User: The target is Cindoxin.

Target sequence: MAKHVTILVGTMTGTAEIVAEEIKAMLDAETAIGSEIHPMDSLDAGILAAGGDFLIVTSTYGQGDVPDNARGFFEDVARTRPDLEQVRFAVAGLGDSTYQDTFNHAGEKFEVLLTGLGATRVAGRLKHDASGDTLAEDAAVEWARDAVASFEEARAEAA

Starting minibinder sequence: SPYSIDEQIEILEGFEEFVAKILLGYFIEVPDNGDGEPKDYLSPEDLFSFQFYFSAYEKTDDEIERLKALR

Computed backbone of the complex, before any changes:
Amino acid sequence: MAKHVTILVGTMTGTAEIVAEEIKAMLDAETAIGSEIHPMDSLDAGILAAGGDFLIVTSTYGQGDVPDNARGFFEDVARTRPDLEQVRFAVAGLGDSTYQDTFNHAGEKFEVLLTGLGATRVAGRLKHDASGDTLAEDAAVEWARDAVASFEEARAEAA
Amino acid sequence: SPYSIDEQIEILEGFEEFVAKILLGYFIEVPDNGDGEPKDYLSPEDLFSFQFYFSAYEKTDDEIERLKALR
């Protein structure tokens, strides 16, 4: 009955964590969907093992790499190769296009990893550009509304 | 084009998933030392293939988003 979304956060400077908190605030205020925020720094692949609905909120650092706090998690998932057929997900990538060669690559890497392991992407990746004229949290909240509706559609089709 | 926009998106999403499965093989070969970029541990031939498929994923994703905006 009650829906739940797990929000996984990769961040270097705290921006993705703030964005995740705004997404949770929107879900708490506007929906009956429960949510928990998990920074990636202490996670392993086990958090994905039970399946469910996930939002990945991550920034891209420097050379297009995942944030430092996400690296251990990313590598554990890639190494252990869990079966993610029971996972549905969407990715919010936060970046800055003035670093155009590496823009949004961390979000893309997570998308490739989870899709390759059998997870279902339910919505397009948010590619937020800090050099633009929108705030990351505003764009992410709008995107999250659409993403959670897509989780509901995916559940209905699988029933 | 003989395909509707929705049909084109569906085809490209299938291709994107196929490419993601290819790319996964390169990630699994990497992680033991934790810090290397593909250029630091792949043979030149494997690095070329990795870069080719990573670019294909990016371009496919960009086209999917362009088509979604046209609906």

The structures and binding effects here are model predictions, so experiments might show something different.

How does the binder fare with G36S+E65Q?

Reply: Loop residue G36 has no steady target contact, and E65 in helix 2 only grazes target G124. The pair is favored by the calculation and gives the working design. S36 hydrogen-bonds to target R71 and E75, Q65 rests against G124, and binder K39 gains a salt bridge to target D65. The new hydroxyl may anchor the loop, though either replacement could be responsible.

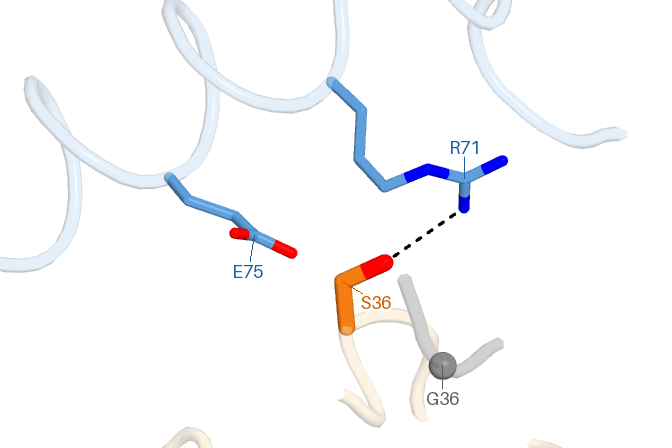
G36S is shown near target R71 and E75, old binder overlaid on the new pose, with the old residue gray, the new orange and target residues blue. Each close-up shows one of several predicted models, with close polar atoms joined by dashes; some don't hold up in repeat predictions, and the text doesn't count them.

User: What does F27V do?

Reply: F27 in helix 1 lies against target F74, K109 and V112. This design is far inferior by the score, so F27 stays. The binder cannot be placed reliably, probably because valine is too short to fill the ring's space.

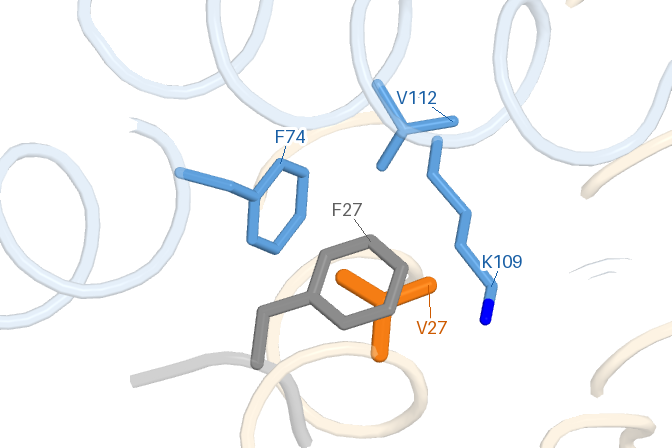
F27V is shown with target F74, K109 and V112.

User: And P31V?

Reply: P31, in helix 1, makes no lasting contact. The replacement is expected to enhance affinity and is kept. V31 meets target E75, A78 and R79, and binder D32 gains a salt bridge to target R81, although S36 loses its hydrogen bond to target R71. Valine plausibly extends the packing surface while freeing the backbone from proline's constraint.

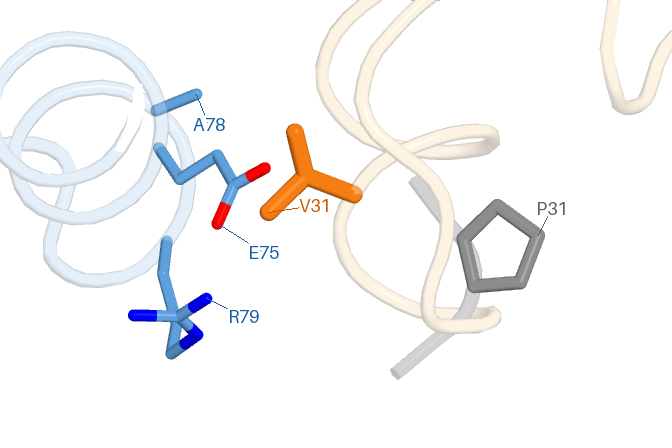
P31V appears with target E75, A78 and R79, old binder overlaid on the new pose.

User: How about L24K+E58Q?

Reply: L24 in helix 1 touches target G116 and L117. E58 in helix 2 pairs with target R125 and K127, near the like-charged E108. The calculation strongly disfavors this design, and it is dropped. No dependable pose emerges. Putting a charge into a nonpolar contact and removing salt bridges could both contribute.

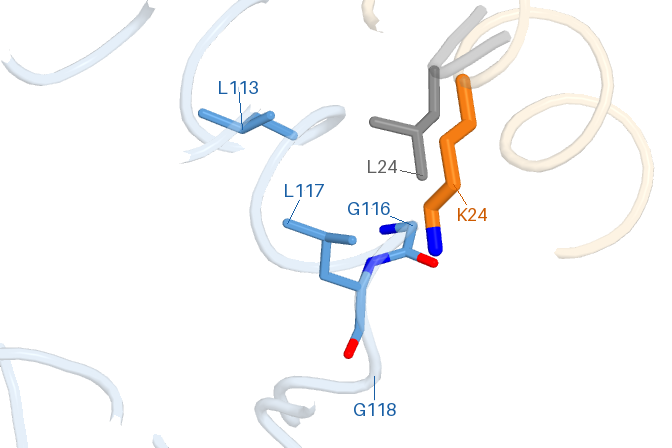
L24K is overlaid on the earlier pose beside target L113, G116, L117 and G118.

User: What happens with K21R+V31Y+E58Q?

Reply: K21 in helix 1 brushes target G116, V31 contacts target E75, A78 and R79, and E58 bridges to target R125 and K127. The result is inferior by the score and is not kept. R21 finds no steady partner, Y31 shifts to target F74 and E75, and Q58 holds only a hydrogen bond to R125. Binder D32 also loses its salt bridge, so weaker charge pairing may be part of the cost.

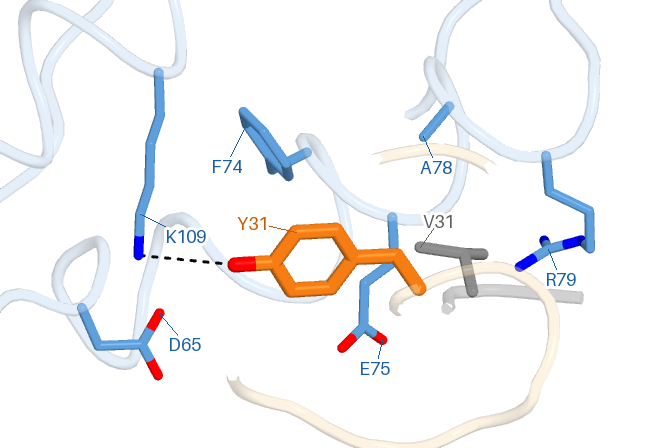
V31Y is shown among target D65, F74, E75, A78, R79 and K109.

User: And I28R+Y57L+D61L?

Reply: I28 in helix 1 leans on target R81. In helix 2, Y57 covers target E108, E111 and V112, hydrogen-bonding to E111, while D61 pairs with target R121. These replacements are expected to reduce affinity greatly and are discarded. The binding pose is unresolved. Possible causes include arginine repelling R81 and the leucines giving up polar bonds.

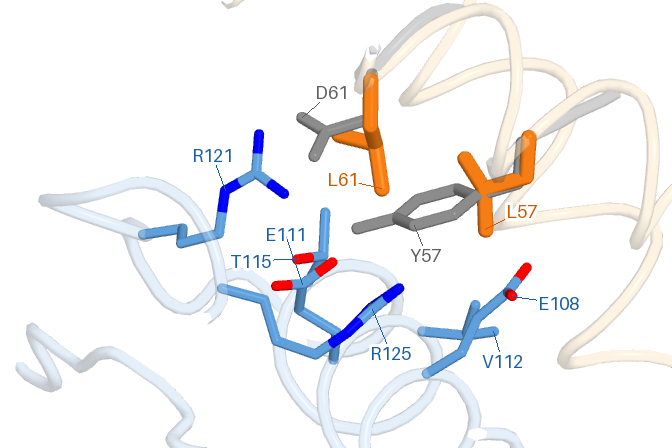
Y57L+D61L is overlaid on the earlier pose near target E108, E111, V112 and R121.

User: What about D32E+F50Y?

Reply: D32 in helix 1 forms a salt bridge with target R81, and F50 in helix 2 has no regular partner. Superior by the score, this becomes the working design. E32 keeps the bridge, and Y50 just reaches target K109. Such small contact changes do not explain the gain.

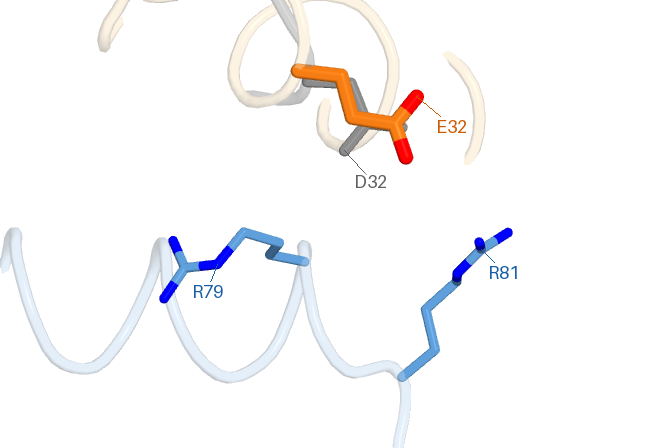
D32E is shown with target R79 and R81.

User: How does K21L+F27Y compare?

Reply: K21 skims target G116, while F27 sits against target F74, K109 and V112. The pair is heavily disfavored by the calculation, so the working design stands. No convincing pose is found. Together with F27V, this suggests a site suited to a large ring without a polar hydroxyl, although K21L may share the blame.

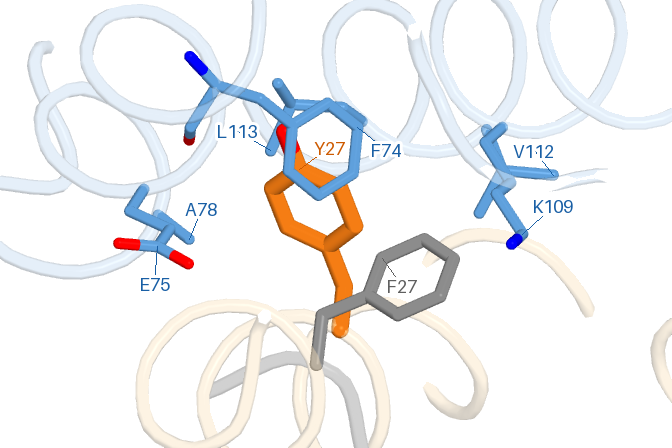
F27Y is overlaid on the earlier pose among target F74, K109, V112 and L113.

User: What comes of K39Y+F54A?

Reply: Loop residue K39 pairs with target D65, and F54 in helix 2 spans target H105, E108 and K109. By the score this design is far inferior, and it is set aside. Y39 has no steady contact, and A54 scarcely reaches E108. Losing both a salt bridge and broad ring packing is the likely cost.

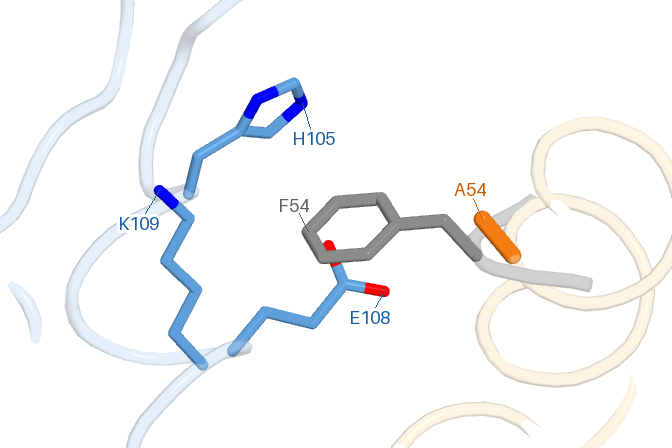
F54A is shown with target H105, E108 and K109.

User: And D61K+D62W?

Reply: In helix 2, D61 bridges to target R121 near the like-charged E111, and D62 bridges to target K127. The change is expected to reduce affinity sharply, so both aspartates stay. The prediction settles on no clear pose. This largely basic patch probably needs acidic partners, despite E111.

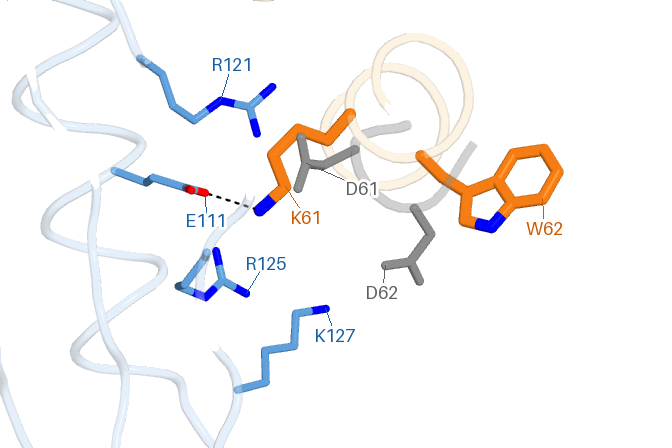
D61K+D62W appears with target E111, R121, R125 and K127.

User: What does I28T+E32Q+E37N do?

Reply: I28 and E32 engage target R81 through packing and a salt bridge, respectively. Loop residue E37 pairs with target K109 while touching the like-charged D65. The calculation strongly disfavors the combination, and it is dropped. There is no trustworthy pose to inspect, but neutralizing two paired acids and shrinking the isoleucine may outweigh any relief of repulsion.

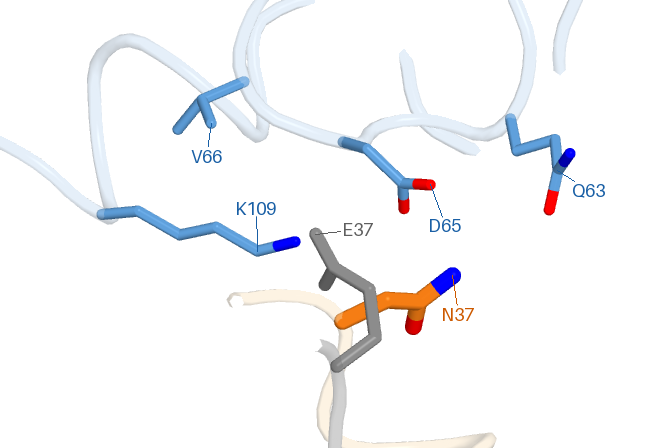
E37N is overlaid on the earlier pose beside target Q63, D65, V66 and K109.

User: How about K39L+F54L?

Reply: K39 supplies the bridge to target D65, and F54 covers target H105, E108 and K109. This design is much inferior by the score, and neither replacement is kept. L39 has no stable partner, and L54 retains only E108. Leucine seems a poor substitute for the flat ring, though its effect is entangled with the lost bridge.

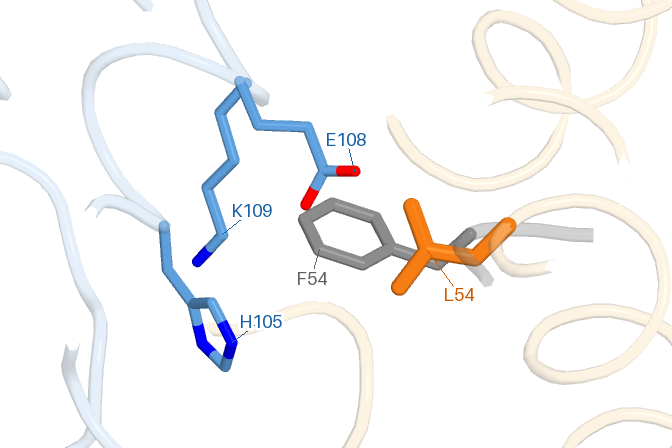
F54L is shown with target H105, E108 and K109.

User: What happens with A20N+F54N+Y57R?

Reply: A20 in helix 1 touches target V112 and T115. F54 lies over target H105, E108 and K109, and Y57 over E108, E111 and V112. The design is expected to reduce affinity substantially and is discarded. N20 hydrogen-bonds to T115 and R57 bridges to E108 and E111, but N54 makes only glancing contact. R57 also approaches target R121 and R125, so repulsion and lost aromatic packing may outweigh the new bonds.

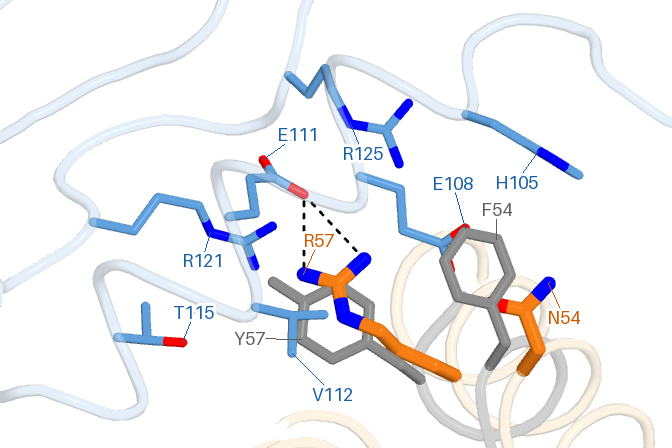
Y57R+F54N appears with target H105, E108, E111, V112, R121 and R125.

User: And F54Y+E58S?

Reply: F54 rests on target H105, E108 and K109, and E58 pairs with target R125 and K127. The calculation disfavors this pair by a wide margin, leaving the working design unchanged. Y54 keeps H105 and E108 and hydrogen-bonds to the K109 backbone, while S58 hydrogen-bonds to E108. These bonds may not repay the missing salt bridges and the loss of binder S36's contacts with target R71 and E75.

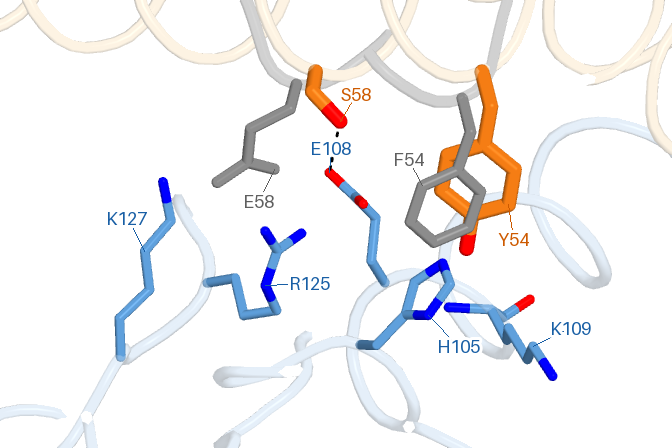
F54Y+E58S is shown with target H105, E108, K109, R125 and K127.

User: What about E37H+Q65S?

Reply: E37 bridges to target K109 beside D65, and binder Q65 lightly touches target R121 and G124. The design proves far inferior by the score and is not adopted. H37 moves against target Q63, and S65 has no steady contact. Binder E32 and E58 also lose their bridges to target R81 and R125, respectively, suggesting a disturbance that spreads across the interface.

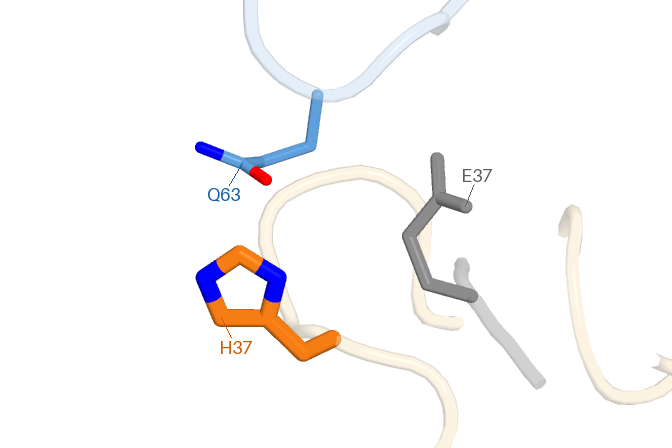
E37H appears with target Q63, old binder overlaid on the new pose.

User: How does L23R+E32D fare?

Reply: L23 in helix 1 contacts target V112, and E32 pairs with target R81. The calculation favors this design, and both replacements carry forward. R23 forms a salt bridge with target E108, the restored D32 keeps R81, and binder L24 shifts from target L117 to L113. The added charge pair is a plausible reason, although it is not tested alone.

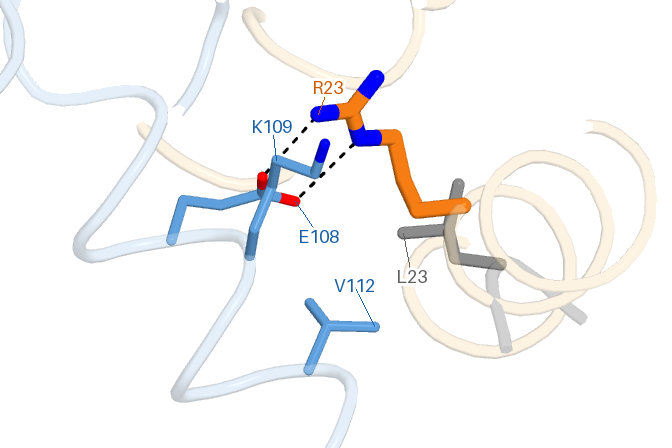
L23R is shown with target E108, K109 and V112.

User: And E17M+A20I+D35A?

Reply: E17 in helix 1 now has no steady contact, A20 touches target V112, and loop residue D35 grazes target E75. The combination is expected to enhance affinity and becomes the working design. I20 reaches both V112 and target T115, while M17 brushes T115 and A35 brushes E75. Binder K21 gains a hydrogen bond to the backbone of target G116. Fuller nonpolar packing and one less acid near E75 could each help.

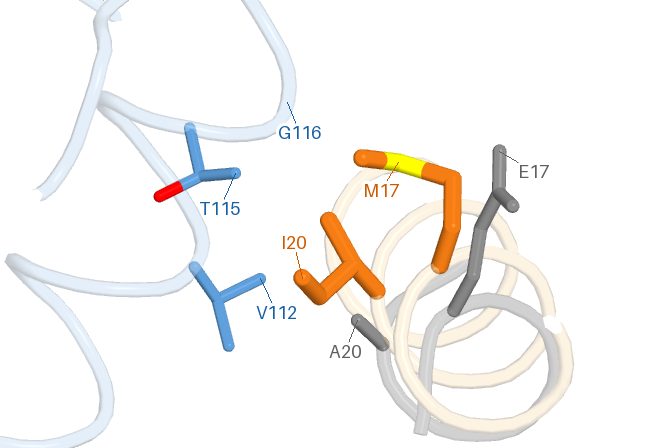
A20I+E17M appears with target V112, T115 and G116.

User: Which design is best overall?

Reply: It is the one carrying E17M+A20I+L23R+P31V+D35A+G36S+F50Y+E65Q. It is far superior to the start by the score, and its interface is predicted with confidence.

Final sequence: SPYSIDEQIEILEGFEMFVIKIRLGYFIEVVDNGASEPKDYLSPEDLFSYQFYFSAYEKTDDEIQRLKALR

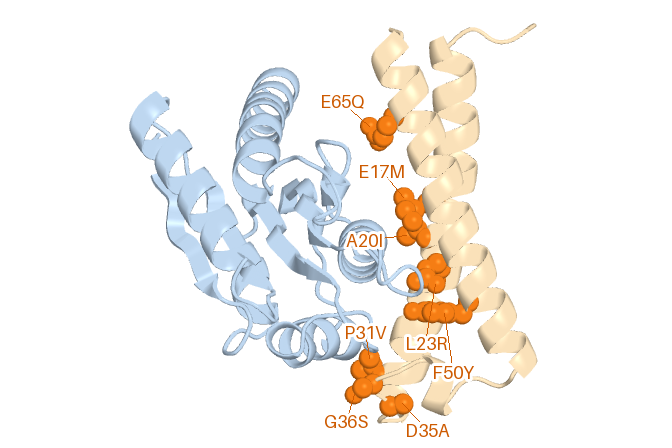
The whole final complex is shown with the target pale blue, the binder pale orange and side chains that differ from the start as orange spheres.

User: What does this target want from a binder?

Reply: The predictions favor a nonpolar face on helix 1. The clearest evidence supports phenylalanine at 27, against target F74, K109 and V112, and valine at 31, against target E75, A78 and R79. Binder I20, L24 and I28 extend that face. On helix 2, the favored designs keep the rings of F54 and Y57 over target H105, E108 and V112, with Y57 hydrogen-bonding to target E111.

Around this core, they favor matched charges: arginine at 23 for target E108, either acid at 32 for target R81, and acids at 58, 61 and 62 for target R121, R125 and K127. In the loop, serine at 36 suits target E75, and glutamate at 37 finds a basic partner, target R71 in the best design.

The predictions argue against shrinking F27. They also disfavor designs that remove the rings at 54 and 57, put tyrosine at 27, 31 or 54, charge positions 24 or 28, or give up salt bridges, though that evidence comes from combined replacements. New hydrogen bonds do not rescue the designs that sacrifice ring packing or charge pairs.